A lysine on one of the target's helices sits at the centre of this site, where the starting antibody surrounds it with hydrophobic and acidic side chains. The target is a periplasmic or secreted lipoprotein from Brachyspira, or possibly one domain of it.

Target sequence: MKATYIITLLKKDGWFQVAQKGSHKQFKHNTKKGRVTVPYHSNIDLSIAVIKSIEKQAKIKILNK

Starting antibody Fv: VH: QVQLVQSGAEVKKPGASVKVSCKASGYTFTNSVTNWMRQAPGQGLEWMGWISHSSGRPTYADKFQGRVTFTLDTSISTAYMELSRLRSDDTAVYYCAREPIVNIDSFEVKWGQGTLVTVSS VL: DVVMTQSPLSLPVTLGQPASISCRSSQSLLQNKDNSVLHWYLQKPGQSPQLLIYLASKRAWGVPDRFSGSGSGTDFTLKISRVEAEDVGVYYCMQDLGAHTTFGQGTKLEIK

All structures and binding outcomes here are computed predictions, not measurements. H: and L: mark the antibody's heavy and light chains, each numbered sequentially, and residues without a prefix belong to the target.

The central lysine is Lys12. H:Val33, H:Trp50 and H:Ile101 lie against it, while H:Glu99 and L:Asp96 form salt bridges with it. Each design below is made from the working design, meaning the best so far, and is compared with it.

Judge design 1, L:glutamine 31 to aspartate: does binding to the target drop?

Prediction: Yes, it drops. In CDR-L1, the glutamine rests against Met1 and Tyr5, hydrogen bonds to Tyr5, and pairs its backbone with that of Lys2. The variant has no reliable modelled position on the target. Aspartate, shorter and charged, probably suits this partly hydrophobic surface less well. The glutamine stays.

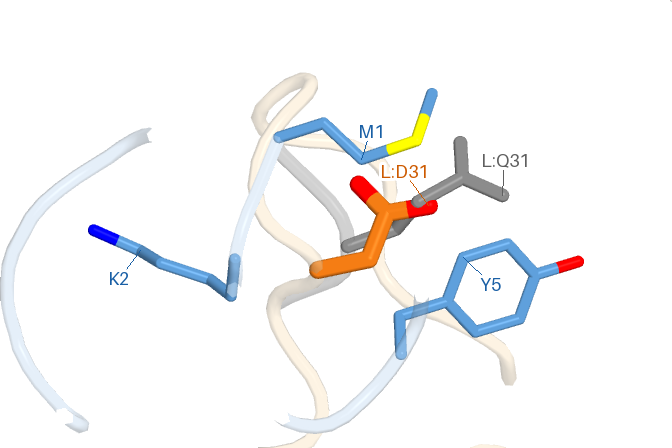
L:glutamine 31 to aspartate, overlaid on the earlier pose, with the old side chain gray, the new one orange, and the target's Met1, Lys2 and Tyr5 blue. Dashes in these pictures mark polar contacts in a single prediction; the text counts only contacts that most of the models share.

Would design 2, H:arginine 57 to isoleucine, be worse at binding the target or better?

Prediction: Worse. This CDR-H2 arginine lies against Gly14 and Phe16, and the variant cannot be placed with confidence. Arginine's long chain and flat tip can cover an aromatic ring, which a short, branched isoleucine may fail to reach. The mutation is set aside.

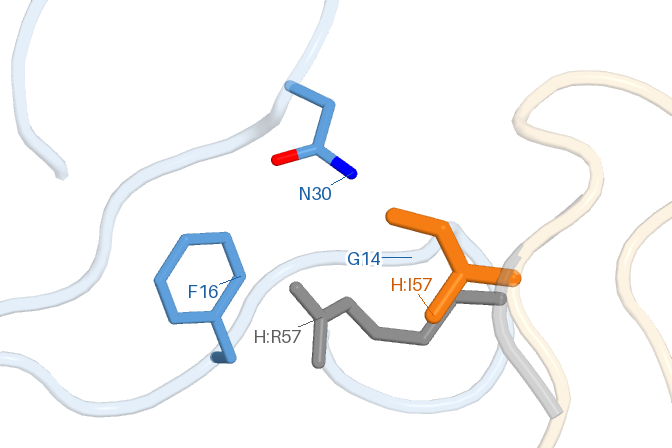
H:arginine 57 to isoleucine, overlaid on the earlier pose near Gly14, Phe16 and Asn30.

What is your best estimate for design 3: does H:aspartate 105 to threonine strengthen, weaken or preserve binding?

Prediction: Preserves it, by this estimate. The CDR-H3 aspartate only grazes Asn64, whereas threonine settles against it. The closer contact brings no clear advantage, so the working design keeps aspartate.

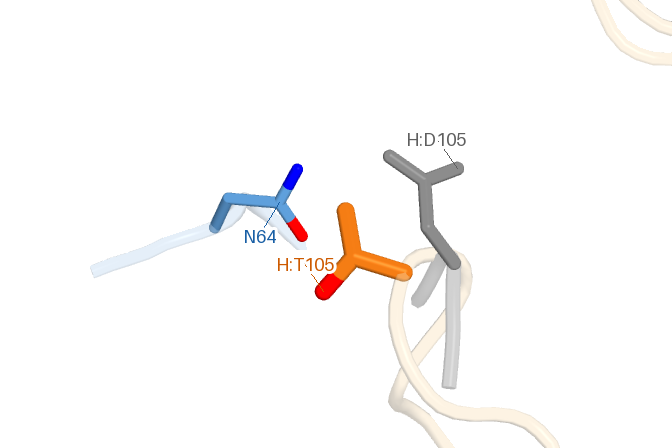
H:aspartate 105 to threonine, beside Asn64.

Judge design 4, H:arginine 57 to leucine with H:isoleucine 101 to aspartate: does binding drop?

Prediction: Yes, it drops. The mutations replace both the arginine beside Gly14 and Phe16 and the CDR-H3 isoleucine against Lys12 and Asp13. No dependable pose emerges. The new aspartate might be repelled by Asp13, but this pairing cannot separate the effects of the mutations. Neither is kept.

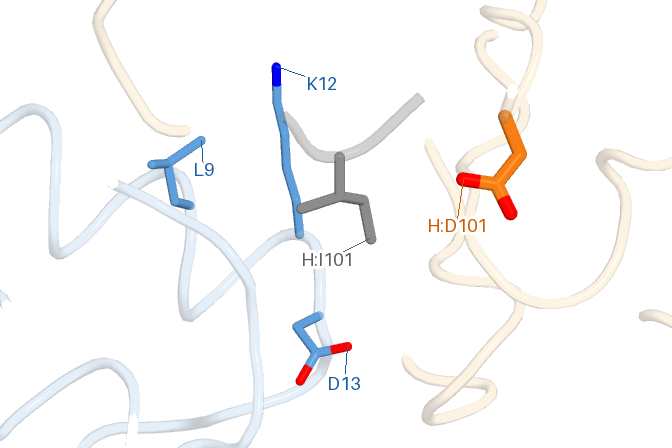
H:isoleucine 101 to aspartate, overlaid on the earlier pose near Leu9, Lys12 and Asp13.

Hypothetically, would L:leucine 97 to phenylalanine make design 5 a worse binder or a better one?

Prediction: Better. The CDR-L3 leucine touches Tyr5, and its backbone hydrogen bonds to Thr8. Phenylalanine retains these contacts and also reaches Lys2 and Thr4. Elsewhere, H:Ser54 gains packing against Asp13, while hydrogen bonds disappear from H:Asn103 to the Ile62 backbone and from L:Gln31 to Tyr5. The ring's broader coverage plausibly outweighs those losses. This becomes the working design.

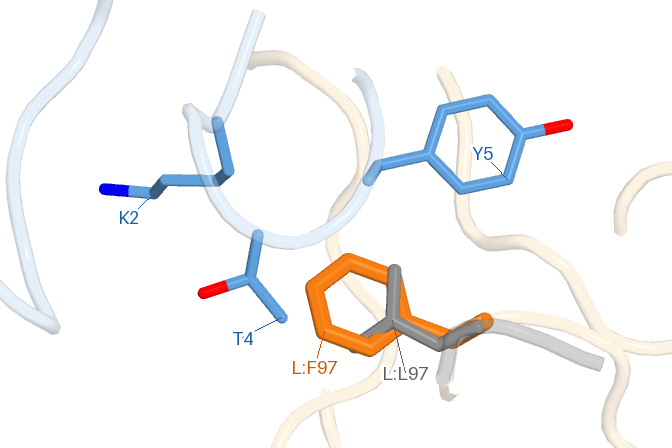
L:leucine 97 to phenylalanine, with Lys2, Thr4 and Tyr5.

Can you estimate whether design 6, H:arginine 57 to serine, strengthens, weakens or preserves binding?

Prediction: Weakens, by this estimate. The variant's placement is uncertain, but serine is probably too small to replace arginine against Gly14 and Phe16. Since hydrophobic isoleucine and polar serine both fall short, reach may matter more than polarity here. Arginine remains.

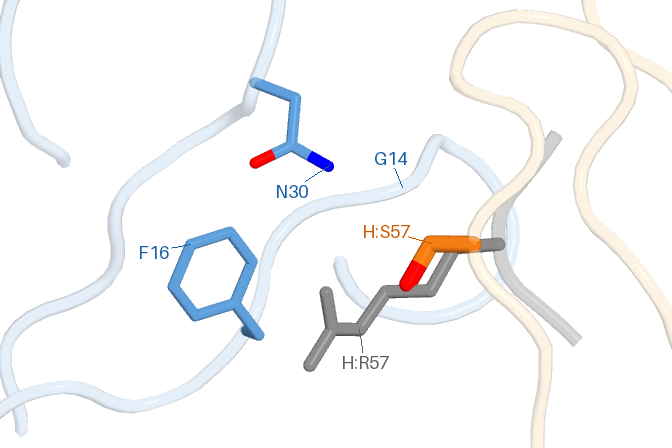
H:arginine 57 to serine, with Gly14, Phe16 and Asn30.

Judge design 7, L:asparagine 32 to tryptophan: does binding drop?

Prediction: Yes, it drops. This CDR-L1 asparagine only brushes Met1, and the variant yields no trustworthy pose, so the contacts do not explain the loss. A bulky ring might disturb the loop. The working design is unchanged.

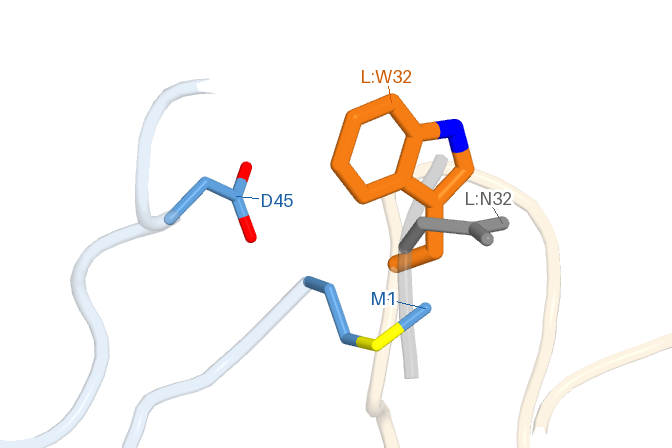
L:asparagine 32 to tryptophan, near Met1 and Asp45.

Would design 8, H:valine 102 to arginine, bind worse or better?

Prediction: Better. The CDR-H3 valine sits against Lys61, which arginine scarcely touches. The gains lie elsewhere: H:Ile104 meets Met1 and forms a backbone-to-backbone hydrogen bond with Ile62, and H:Ser55 meets Gly14, although L:Gln31 loses contact with Met1. The benefit may therefore be indirect, arising from how the loop settles. The mutation is carried forward.

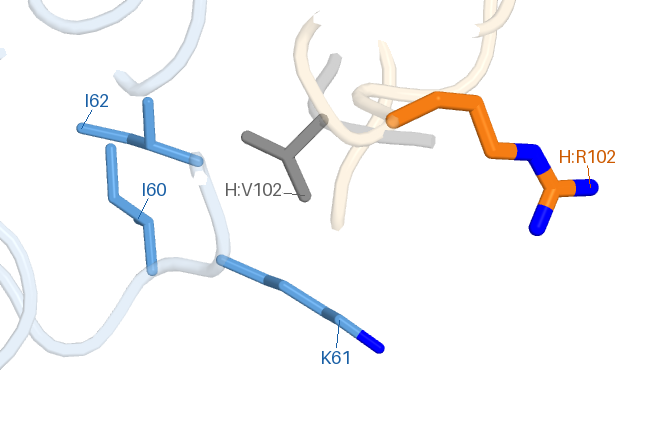
H:valine 102 to arginine, with Ile60, Lys61 and Ile62.

By your best estimate, does design 9, L:valine 37 to alanine, strengthen, weaken or preserve binding?

Prediction: Weakens it. The CDR-L1 valine supports Tyr5, whereas alanine hardly reaches it. The backbone hydrogen bond from L:Gly98 to Thr8 also goes. Trimming the side chain likely leaves a gap beside the tyrosine ring, and valine is retained.

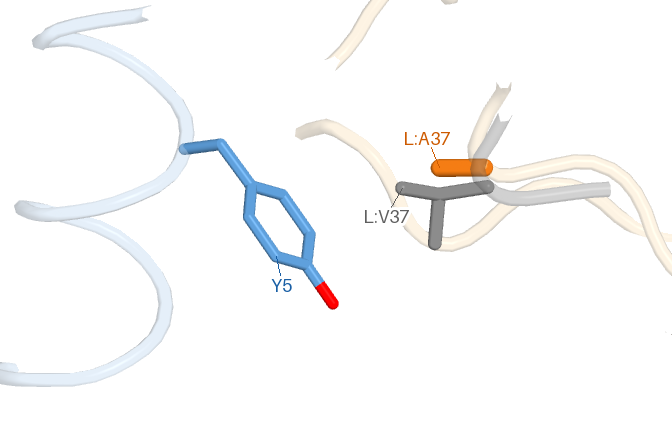
L:valine 37 to alanine, beside Tyr5.

Judge design 10, H:isoleucine 101 to asparagine: does binding drop?

Prediction: Yes, it drops sharply. Isoleucine presses against Lys12 and Asp13, and with asparagine the complex cannot be modelled confidently. Lysine has a long hydrocarbon stem beneath its charge, which a polar amide probably covers poorly despite being similar in size to isoleucine. The mutation is discarded.

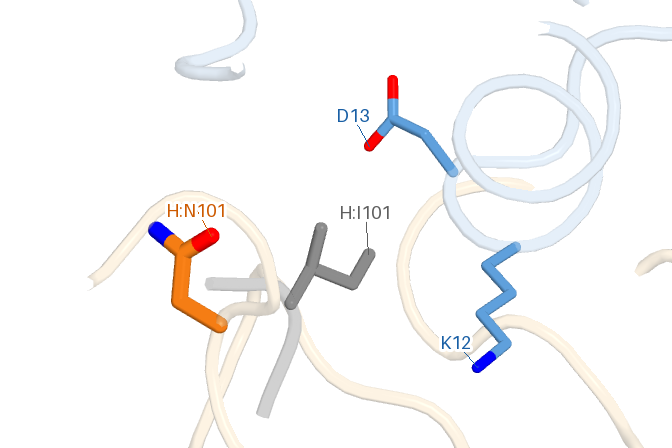
H:isoleucine 101 to asparagine, overlaid on the earlier pose near Lys12 and Asp13.

Hypothetically, would design 11, H:asparagine 103 to arginine with L:glycine 98 to threonine, bind worse or better?

Prediction: Better. In the working design, the CDR-H3 asparagine touches and hydrogen bonds to Asn64. Arginine stretches along Lys61, Ile62 and Asn64 and hydrogen bonds to the Leu63 backbone. In CDR-L3, glycine's backbone bond to Thr8 gives way to a faint contact from threonine.

Meanwhile, H:Arg102 gains a hydrogen bond to Tyr5 and packing against Leu9, although it approaches the like charge of Lys12. Wider coverage of the helix and C-terminal tail may explain the gain, but neither mutation can be credited alone. Both enter the working design.

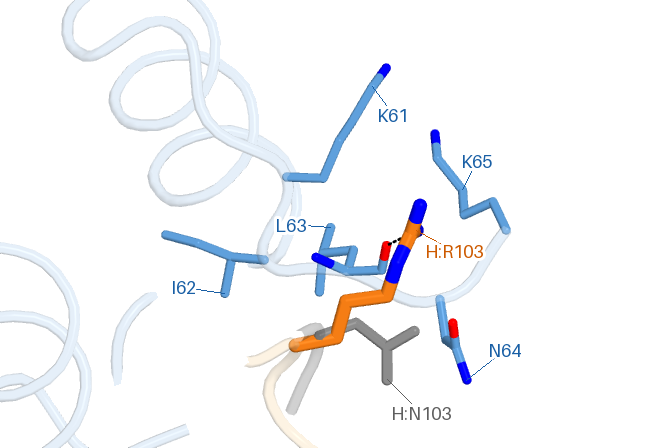
H:asparagine 103 to arginine, with Lys61, Ile62, Leu63, Asn64 and Lys65.

Could you estimate whether design 12, H:serine 55 to threonine, strengthens, weakens or preserves binding?

Prediction: Weakens, by this estimate. The CDR-H2 serine now rests on His29, and threonine touches Gly14 as well. However, H:Ser52 loses its hydrogen bond to the Asp13 backbone, and H:Ser54 loses its bond to the Asp13 side chain. The extra methyl group may nudge these neighbours out of line. Serine stays.

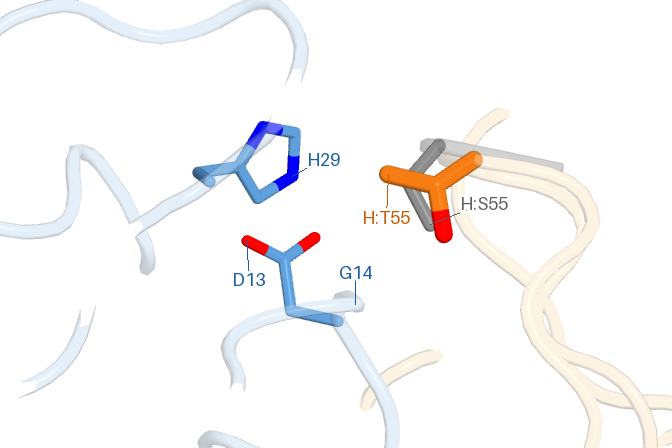
H:serine 55 to threonine, with Asp13, Gly14 and His29.

Judge design 13, L:valine 37 to tryptophan: does binding drop?

Prediction: Yes, it drops steeply. Valine fits against Tyr5, while the variant has no convincing pose. Tryptophan probably overfills the space. Together with the alanine result, this suggests a narrow size preference, and the working design keeps valine.

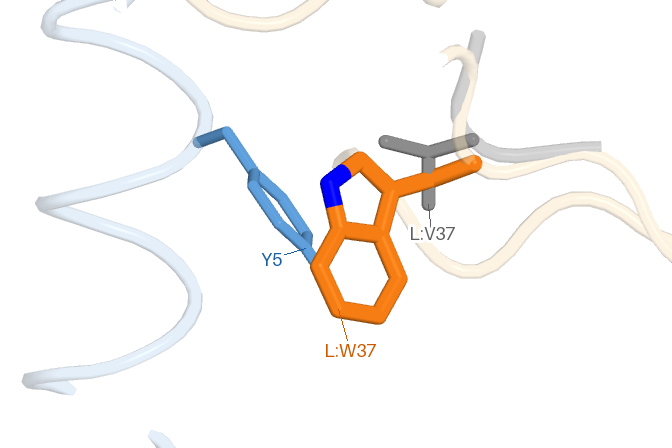
L:valine 37 to tryptophan, overlaid on the earlier pose beside Tyr5.

Would H:glutamate 99 to aspartate with L:threonine 98 to glutamine make design 14 worse at binding or better?

Prediction: Far worse. Aspartate preserves the CDR-H3 salt bridge to Lys12, and glutamine skims Thr4 and Thr8 where threonine skims only Thr8. Elsewhere, H:Ser55 loses its packing with His29, as does H:Arg102 with Leu9. A shorter acid might shift the interface to reach the lysine, but the contacts do not fully explain so large a loss, and either mutation could be responsible. Neither is adopted.

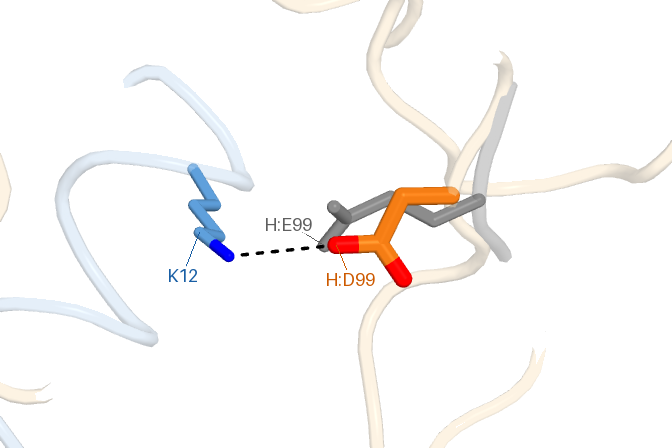
H:glutamate 99 to aspartate, beside Lys12.

What is your estimate for design 15: does H:isoleucine 101 to serine strengthen, weaken or preserve binding?

Prediction: Weakens it greatly, by this estimate. The variant cannot be positioned reliably, and serine offers little to replace isoleucine's surface against Lys12 and Asp13. Like the asparagine and aspartate variants, it is consistent with a need for hydrophobic bulk here. Isoleucine remains.

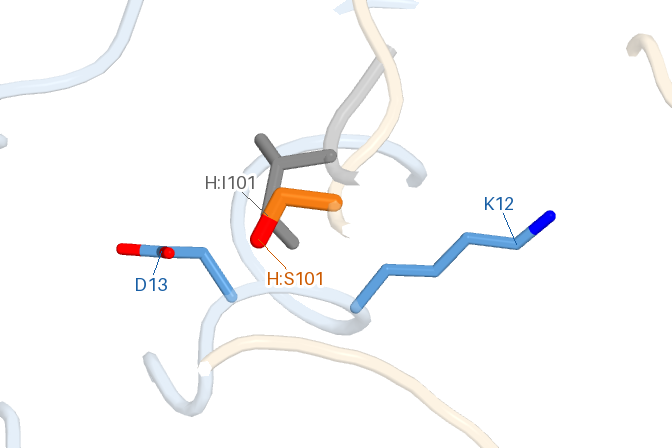
H:isoleucine 101 to serine, overlaid on the earlier pose near Lys12 and Asp13.

The best overall is design 11, which has a confidently modelled interface and is predicted to bind far better than the start. It carries L:leucine 97 to phenylalanine, L:glycine 98 to threonine, H:valine 102 to arginine and H:asparagine 103 to arginine.

Final sequence: VH: QVQLVQSGAEVKKPGASVKVSCKASGYTFTNSVTNWMRQAPGQGLEWMGWISHSSGRPTYADKFQGRVTFTLDTSISTAYMELSRLRSDDTAVYYCAREPIRRIDSFEVKWGQGTLVTVSS VL: DVVMTQSPLSLPVTLGQPASISCRSSQSLLQNKDNSVLHWYLQKPGQSPQLLIYLASKRAWGVPDRFSGSGSGTDFTLKISRVEAEDVGVYYCMQDFTAHTTFGQGTKLEIK

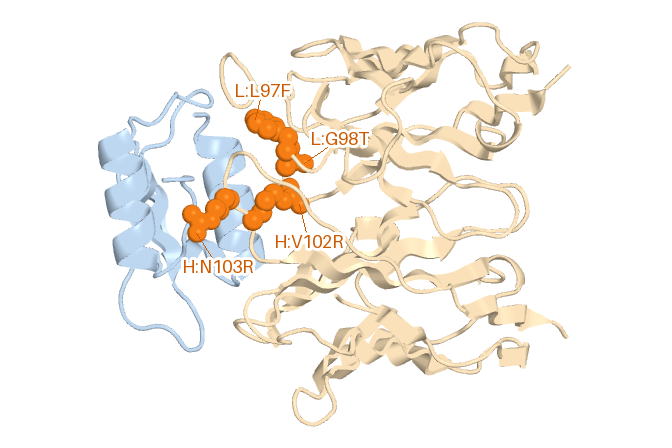
The whole final complex, with the target pale blue, the binder pale orange, and side chains that differ from the start as orange spheres.

Against this target, the predictions favor meeting both parts of Lys12: acids at H:Glu99 and L:Asp96 for its charge, and hydrophobic side chains at H:Val33, H:Trp50 and H:Ile101 for its stem. Around Tyr5, they favor an aromatic ring at L:Phe97, a medium-sized hydrophobic group at L:Val37 and a neutral amide at L:Gln31.

In CDR-H2, they favor small serines at H:Ser52, H:Ser54 and H:Ser55 around Asp13, Gly14 and His29, with the long H:Arg57 reaching Phe16. In CDR-H3, the favored arrangement puts H:Arg102 against the helix and H:Arg103, H:Ile104 and H:Asp105 along the tail, although H:Arg103 is only assessed together with L:Thr98.

The predictions disfavor polar replacements for H:Ile101, shorter ones for H:Arg57, shrinking or greatly enlarging L:Val37, aspartate in place of L:Gln31, and added bulk at L:Asn32 or H:Ser55. They also suggest weighing each new contact against what its neighbours gain or lose.